User: The target is a bacterial antibiotic biosynthesis monooxygenase: MTVRVVAHLRAQEGKGAVLGEALKGLIEPTRAEPGNISYELLASLDDDRDFTFVEEYQDSEALDAHMQTPHVAAAMAAMPELVDGGLDLRTYRQVG

The starting nanobody, numbered sequentially, is: EVQLVESGGGLVQAGGSLRLSCAASGSISSILFAGWYRQAPGKQRVVVASITSGDGTIYSNSVKGRFTISRDNAKNTVYLQMNSLKPEDTAVYYCWLIDSDFRFYWGQGTQVTVSS

Predicted complex (target, then binder):
Amino acid sequence: MTVRVVAHLRAQEGKGAVLGEALKGLIEPTRAEPGNISYELLASLDDDRDFTFVEEYQDSEALDAHMQTPHVAAAMAAMPELVDGGLDLRTYRQVG
Amino acid sequence: EVQLVESGGGLVQAGGSLRLSCAASGSISSILFAGWYRQAPGKQRVVVASITSGDGTIYSNSVKGRFTISRDNAKNTVYLQMNSLKPEDTAVYYCWLIDSDFRFYWGQGTQVTVSS
Repeated sequence: MTVRVVAHLRAQEGKGAVLGEALKGLIEPTRAEPGNISYELLASLDDDRDFTFVEEYQDSEALDAHMQTPHVAAAMAAMPELVDGGLDLRTYRQVG
Repeated sequence: EVQLVESGGGLVQAGGSLRLSCAASGSISSILFAGWYRQAPGKQRVVVASITSGDGTIYSNSVKGRFTISRDNAKNTVYLQMNSLKPEDTAVYYCWLIDSDFRFYWGQGTQVTVSS
């Protein structure tokens, strides 16, 4: 059963463009991971500080491996300076 | 309100050692990611080291072999052992962590000064 992930981030005021570029840097390395099925970054139509990842992994072990990668670690090191509050990350299985 | 508190900084002669600690002031979920960065006066911040929940570590080339990041999950505390210190290591050192609920935390920093 594949694992679906939805992760929402909101940039600190004035940092939408910087956050967007930092988040784009995750796309190519993540898609190269053996267990990643898809990895998409969405920008809100209404708020230039509002970003969402929609992700899919082969299984929970693939998601765990993603969280252990250097590219995720490097991105997370930058997030406290860029993101307002925290990351809202939720995991799902598809039911419809 | 939870904050990170760094300790262990100070003045040390070149070649010396320091151990930095970083602890949450309150209850947090388990650590997913943690790390250290440093900033010298008038300079951009520089990533020093990071550690994952699986104990994978990454070091900048300038500290590799001299610094060791570690953590104590029972105490939700992150450490940086700094050996063979050089004047270029002089900076304010900041810890950060991200817990299993993906909340971000950072501290106010601790000064490390390495005299020649």

All structures and binding outcomes here are computer predictions, not measurements.

Is the I58L+F102L candidate a better binder than its parent, the starting nanobody? The binder's I58 touches target P70, while F102 touches M67, L87 and L89 and forms a backbone hydrogen bond with L87.

Model: No, they're predicted to be on par, so the parent stays. L58 keeps target P70, but L102 retains only L89. The binder shifts, and new contacts with target A74 and A77 may offset the losses.

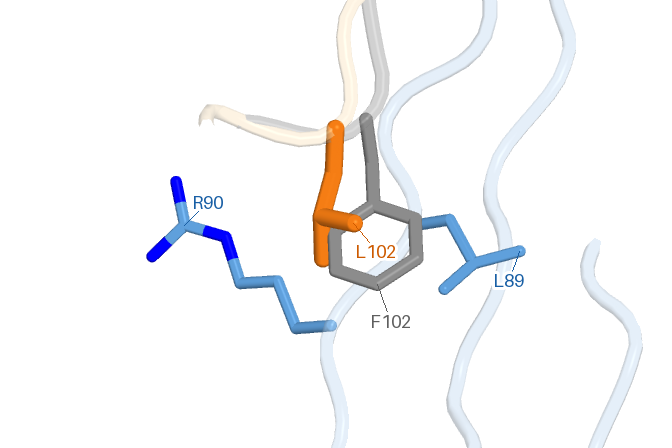
F102L near target L89 and R90, with the old binder overlaid on the new pose; old side chains are gray, new ones orange and target residues blue. Only one of the repeated predictions is pictured each time, with dashes for its possible hydrogen bonds; some don't hold up in repeat predictions, and the text doesn't count them.

User: Does S53A improve binding? S53, in the binder's CDR2, hydrogen-bonds to target Q68.

Model: No, it's predicted to be roughly neutral and isn't kept. Alanine loses the bond, which seems dispensable, perhaps because binder T52 and G54 also engage Q68.

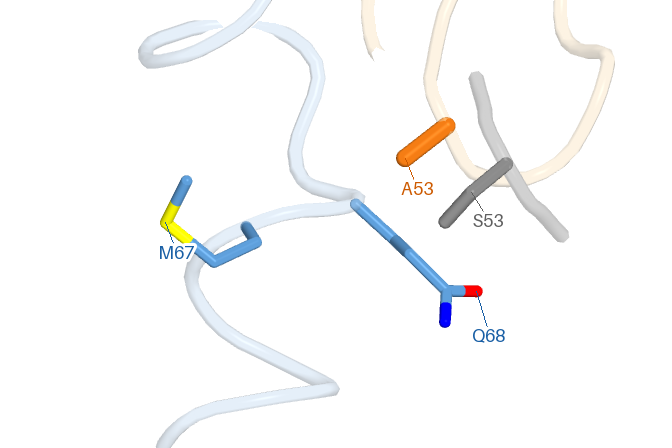
S53A beside target M67 and Q68.

User: Would T52L+F102V strengthen the grip? Binder T52 hydrogen-bonds to target Q68, and F102, in CDR3, lies against M67, L87 and L89.

Model: No, the predicted grip weakens, with no reliable binding position. Losing threonine's hydroxyl or shrinking the aromatic side chain could each be responsible.

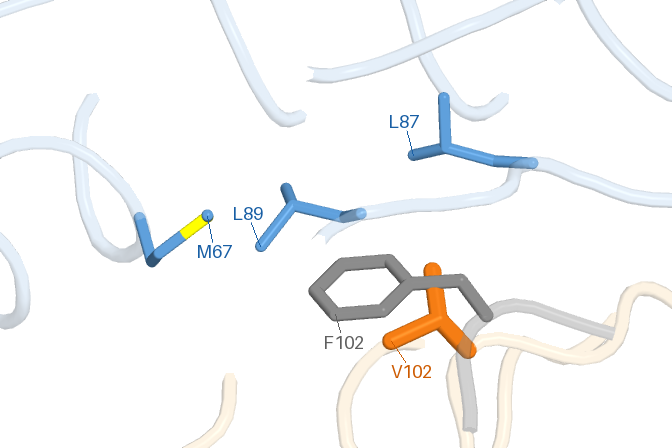
F102V overlaid on the parent's pose, near target M67, L87 and L89.

User: Is F33Y+D99L a better binder? F33, in CDR1, touches target M67, V72, A73 and M76; binder D99 has no stable contact.

Model: Yes, it's predicted to be far better and becomes the parent. Y33 hydrogen-bonds to target M67's backbone while still touching A73 and M76, and binder Y37 gains a bond to A77's backbone. L99 makes no lasting contact, so the added hydroxyl is the likelier cause, though neither mutation appears alone.

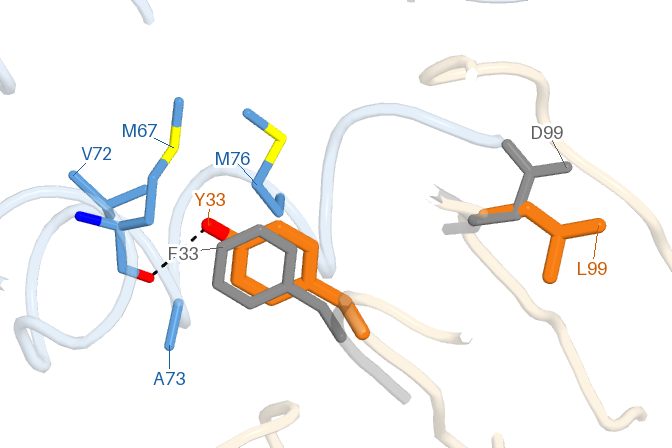
F33Y+D99L with target M67, V72, A73 and M76.

User: Does W96F+F104L improve binding? In CDR3, W96 touches target A77 and P80. F104 covers M79, P80, V83, G85, G86 and L87, with a backbone hydrogen bond to G85.

Model: No, predicted binding is far worse, and the model cannot place the binder reliably. Both side chains shrink, probably leaving the nonpolar surface around target P80 poorly covered.

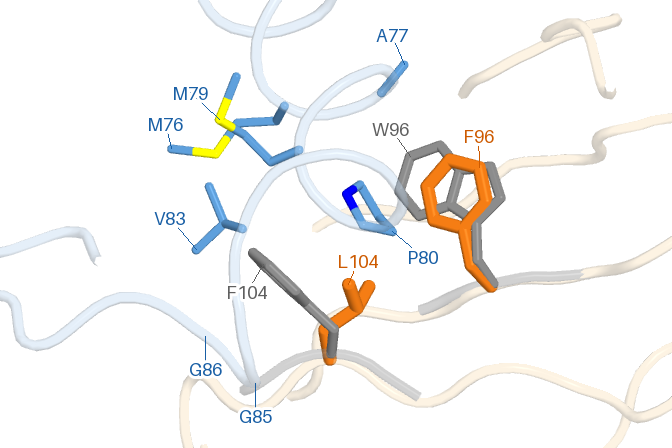
W96F+F104L overlaid on the parent's pose, near target A77, M79, P80 and V83.

User: Would S50R strengthen the grip? Binder S50 only grazes target A73 and A77.

Model: No, the predicted grip is much weaker, with no settled arrangement. A long, charged arginine probably cannot fit against this alanine-rich helix face.

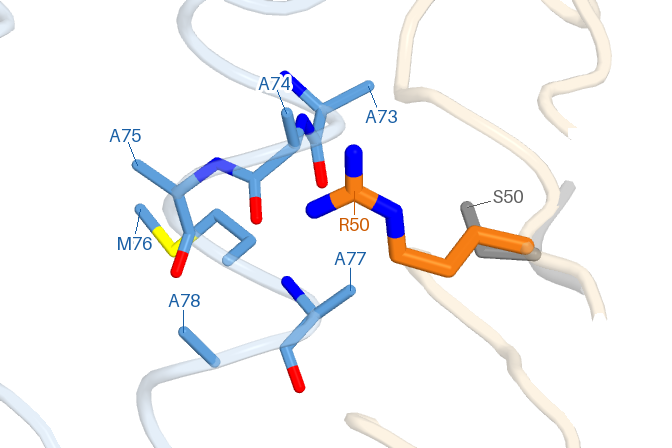
S50R overlaid on the parent's pose, beside target A73 through A78.

User: Is G54I+F104N a better binder? Binder G54's backbone hydrogen-bonds to target Q68, and F104 covers the patch around P80.

Model: No, it's predicted to be far poorer, and its placement is uncertain. Asparagine is small and polar for that patch, and isoleucine may strain the CDR2 turn; their effects can't be separated.

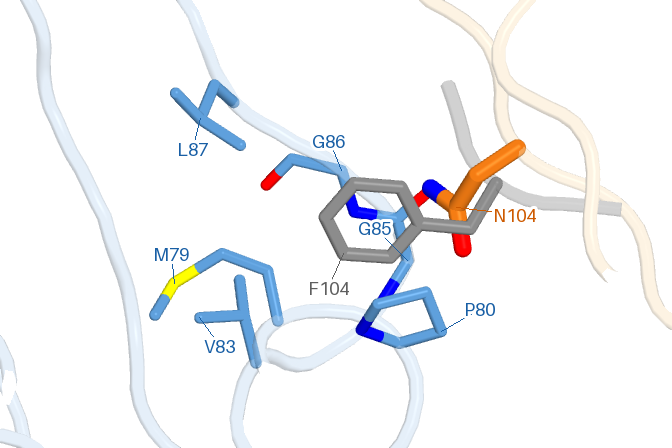
F104N overlaid on the parent's pose, near target M79, P80, V83 and L87.

User: Does F104Y improve binding? The binder's F104 ring reaches from target M79 to L87.

Model: No, it makes predicted binding worse. Tyrosine keeps most contacts but loses target L87, although binder R103 gains a bond to G85's backbone. The hydroxyl may be awkward in this snug, largely nonpolar site.

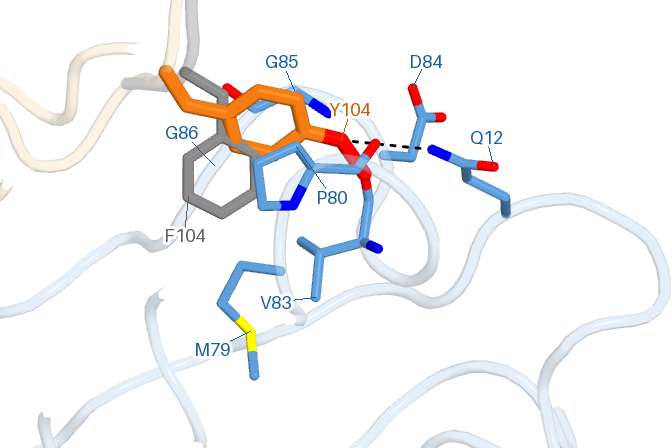
F104Y among target Q12, M79, P80, V83 and D84 through G86.

User: Would I58L+F104Y strengthen the grip? Binder I58 now touches target P70, A73 and A74, and F104 occupies the same patch.

Model: No, the predicted grip weakens. L58 loses target P70, and Y104 again misses L87. Since F104Y is unfavorable alone, leucine need not be at fault.

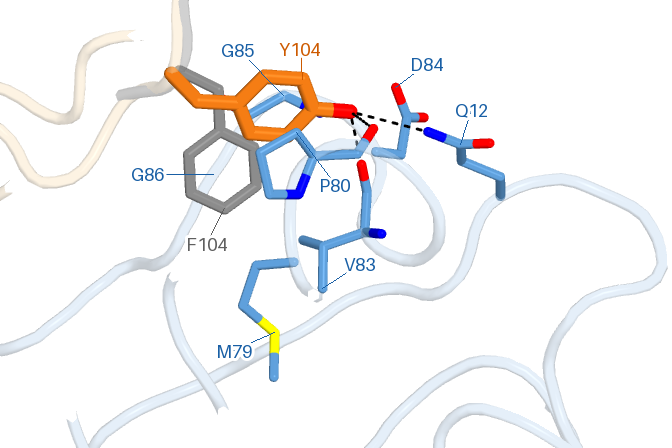
F104Y among target Q12, M79, P80, V83 and D84 through G86.

User: Is Y33K+F104Y a better binder? Binder Y33 bonds to target M67's backbone and touches A73 and M76; F104 spans M79 to L87.

Model: No, it's predicted to be far poorer, with no dependable docking. The drop exceeds that of F104Y alone, suggesting lysine is a poor substitute for the ring at 33.

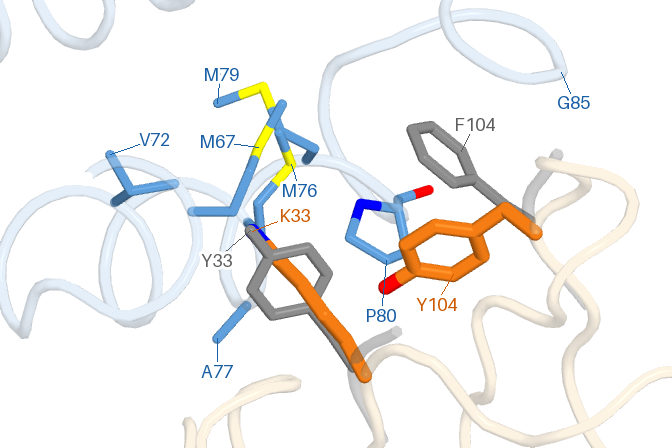
Y33K+F104Y overlaid on the parent's pose, near target M67, M76, M79 and P80.

User: Does F104H improve binding? Binder F104's neighbors include target M79, P80, V83 and L87.

Model: No, predicted binding is far worse, and no clear binding position emerges. A ring alone seems insufficient: histidine is smaller and more polar than phenylalanine.

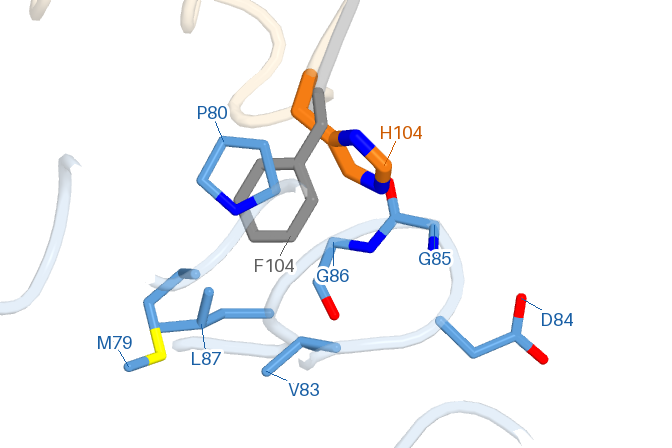
F104H overlaid on the parent's pose, near target M79, P80, V83 and L87.

User: Would I58L+D101H strengthen the grip? Binder I58 touches target P70, A73 and A74, while D101 only brushes L87.

Model: No, it's predicted to weaken. L58 loses target P70, binder Y33 loses A73, and H101 remains marginal. These small changes don't reveal which mutation is responsible.

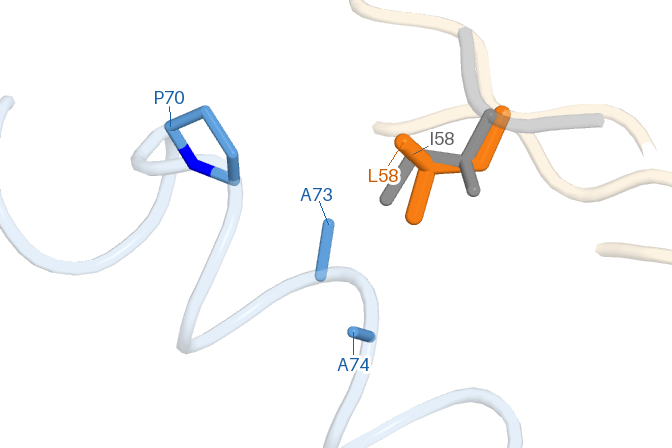
I58L beside target P70, A73 and A74.

User: Is Y33K+I98F a better binder? Binder Y33 and I98 both touch target M76, and Y33 also bonds to M67's backbone.

Model: No, it's predicted to be far poorer. The binder docks differently, with K33 forming a salt bridge to target D64 and F98 just reaching L89. The charge pair apparently cannot replace the fit around M76.

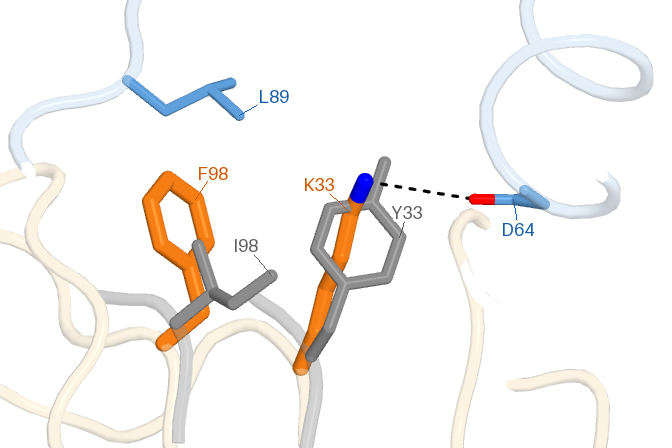
Y33K+I98F near target D64 and L89, with the old binder overlaid on the new pose.

User: Does Y33L+F104G improve binding? These binder rings meet the target around M76 and P80, respectively.

Model: No, predicted binding is far worse, without a trustworthy placement. Removing both rings probably strips away much of the packing, along with Y33's hydrogen bond.

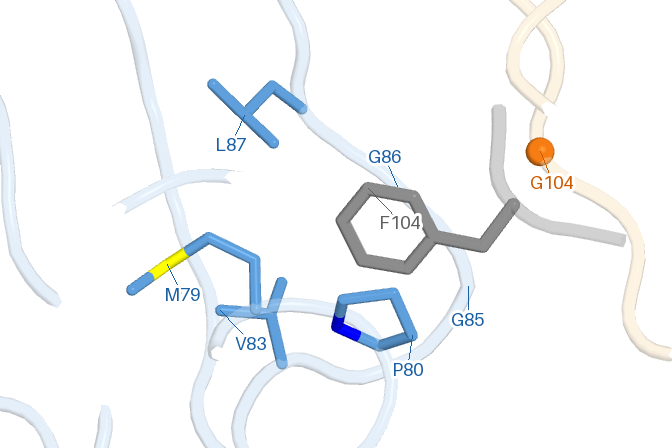
F104G overlaid on the parent's pose, near target M79, P80, V83 and L87.

User: Would I98P strengthen the grip? I98, in CDR3, rests against target M76.

Model: No, the predicted grip weakens. Proline hardly reaches M76, and the binder shifts. Its I31 gains contacts, but Y33 and T52 lose their bonds to target M67 and Q68. Proline may both underfill the site and distort the loop.

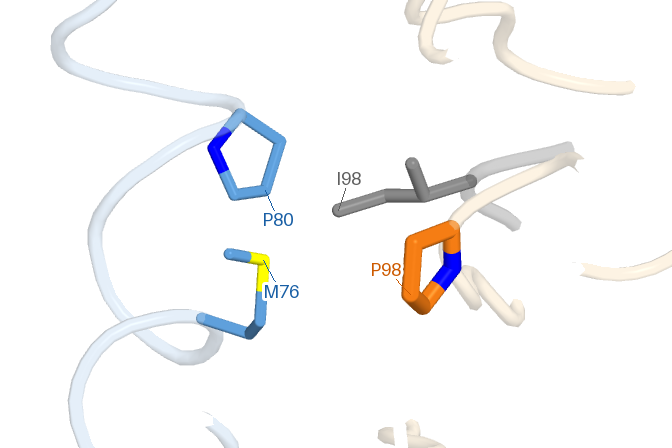
I98P beside target M76 and P80.

User: Is G56L a better binder? G56, in CDR2, has no stable target contact.

Model: Yes, it's predicted to be better and becomes the parent. L56 reaches target P70, while contact with A73 passes from binder Y33 to T52. Leucine probably helps by covering nonpolar surface that glycine cannot reach.

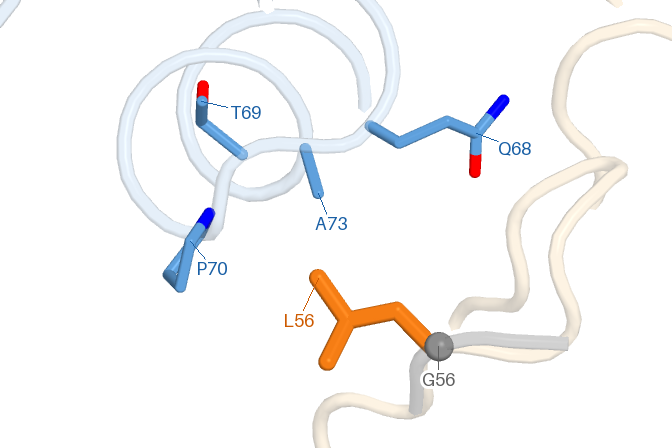
G56L beside target Q68, T69, P70 and A73.

User: Does I58L+R103Q improve binding? Binder I58 now touches target A73 and A74; R103 touches G85 and hydrogen-bonds to its backbone.

Model: Yes, predicted binding improves, and both mutations are kept. L58 holds the same alanines, Q103 bonds to target L87's backbone instead, and binder T52 loses A73. Glutamine may suit this loop better, or L56 covering P70 may make L58 more acceptable; neither mutation is isolated.

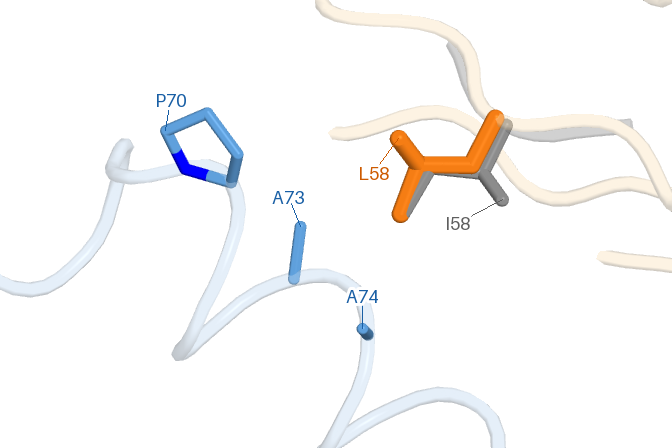
I58L beside target P70, A73 and A74.

User: Which design is best overall, and what does this target want from a binder?

Model: The best carries F33Y+G56L+I58L+D99L+R103Q and is predicted to bind far better than the start, with a confidently modelled interface: EVQLVESGGGLVQAGGSLRLSCAASGSISSILYAGWYRQAPGKQRVVVASITSGDLTLYSNSVKGRFTISRDNAKNTVYLQMNSLKPEDTAVYYCWLILSDFQFYWGQGTQVTVSS

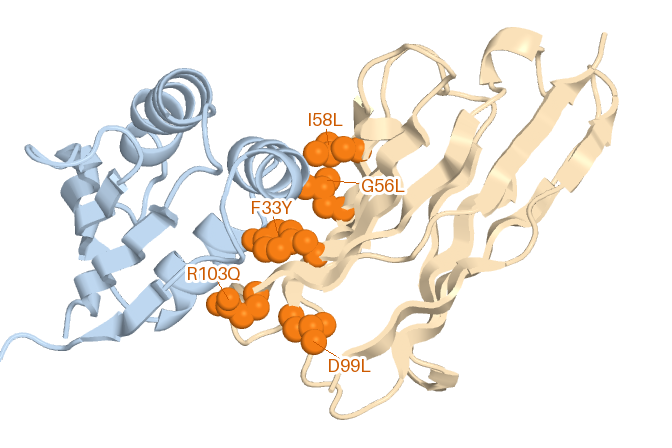
The final complex, with the target pale blue, the binder pale orange and side chains that differ from the start as orange spheres.

The predictions favor nonpolar coverage of the target's helical surface and adjoining loop, edged with hydrogen bonds to its backbone. Binder position 104 is demanding: phenylalanine fits the patch formed by target M79, P80, V83 and L87, and every candidate replacing it fares worse. Tyrosine at binder 33 pairs packing against target M76 with a bond to M67's backbone. Aliphatic side chains suit binder 98 against M76, 56 against P70, and 58 against A73 and A74.

The favored design also keeps binder W96 against target P80, and F102 and Q103 along L87, though their individual contributions are unresolved. Its CDR2 hydrogen-bonds to target Q68, where S53's bond seems optional, and framework Y37 and R45 engage E81.

The predictions argue against a bulky, charged residue at binder 50, lysine at 33, proline at 98, and smaller or more polar side chains at 104.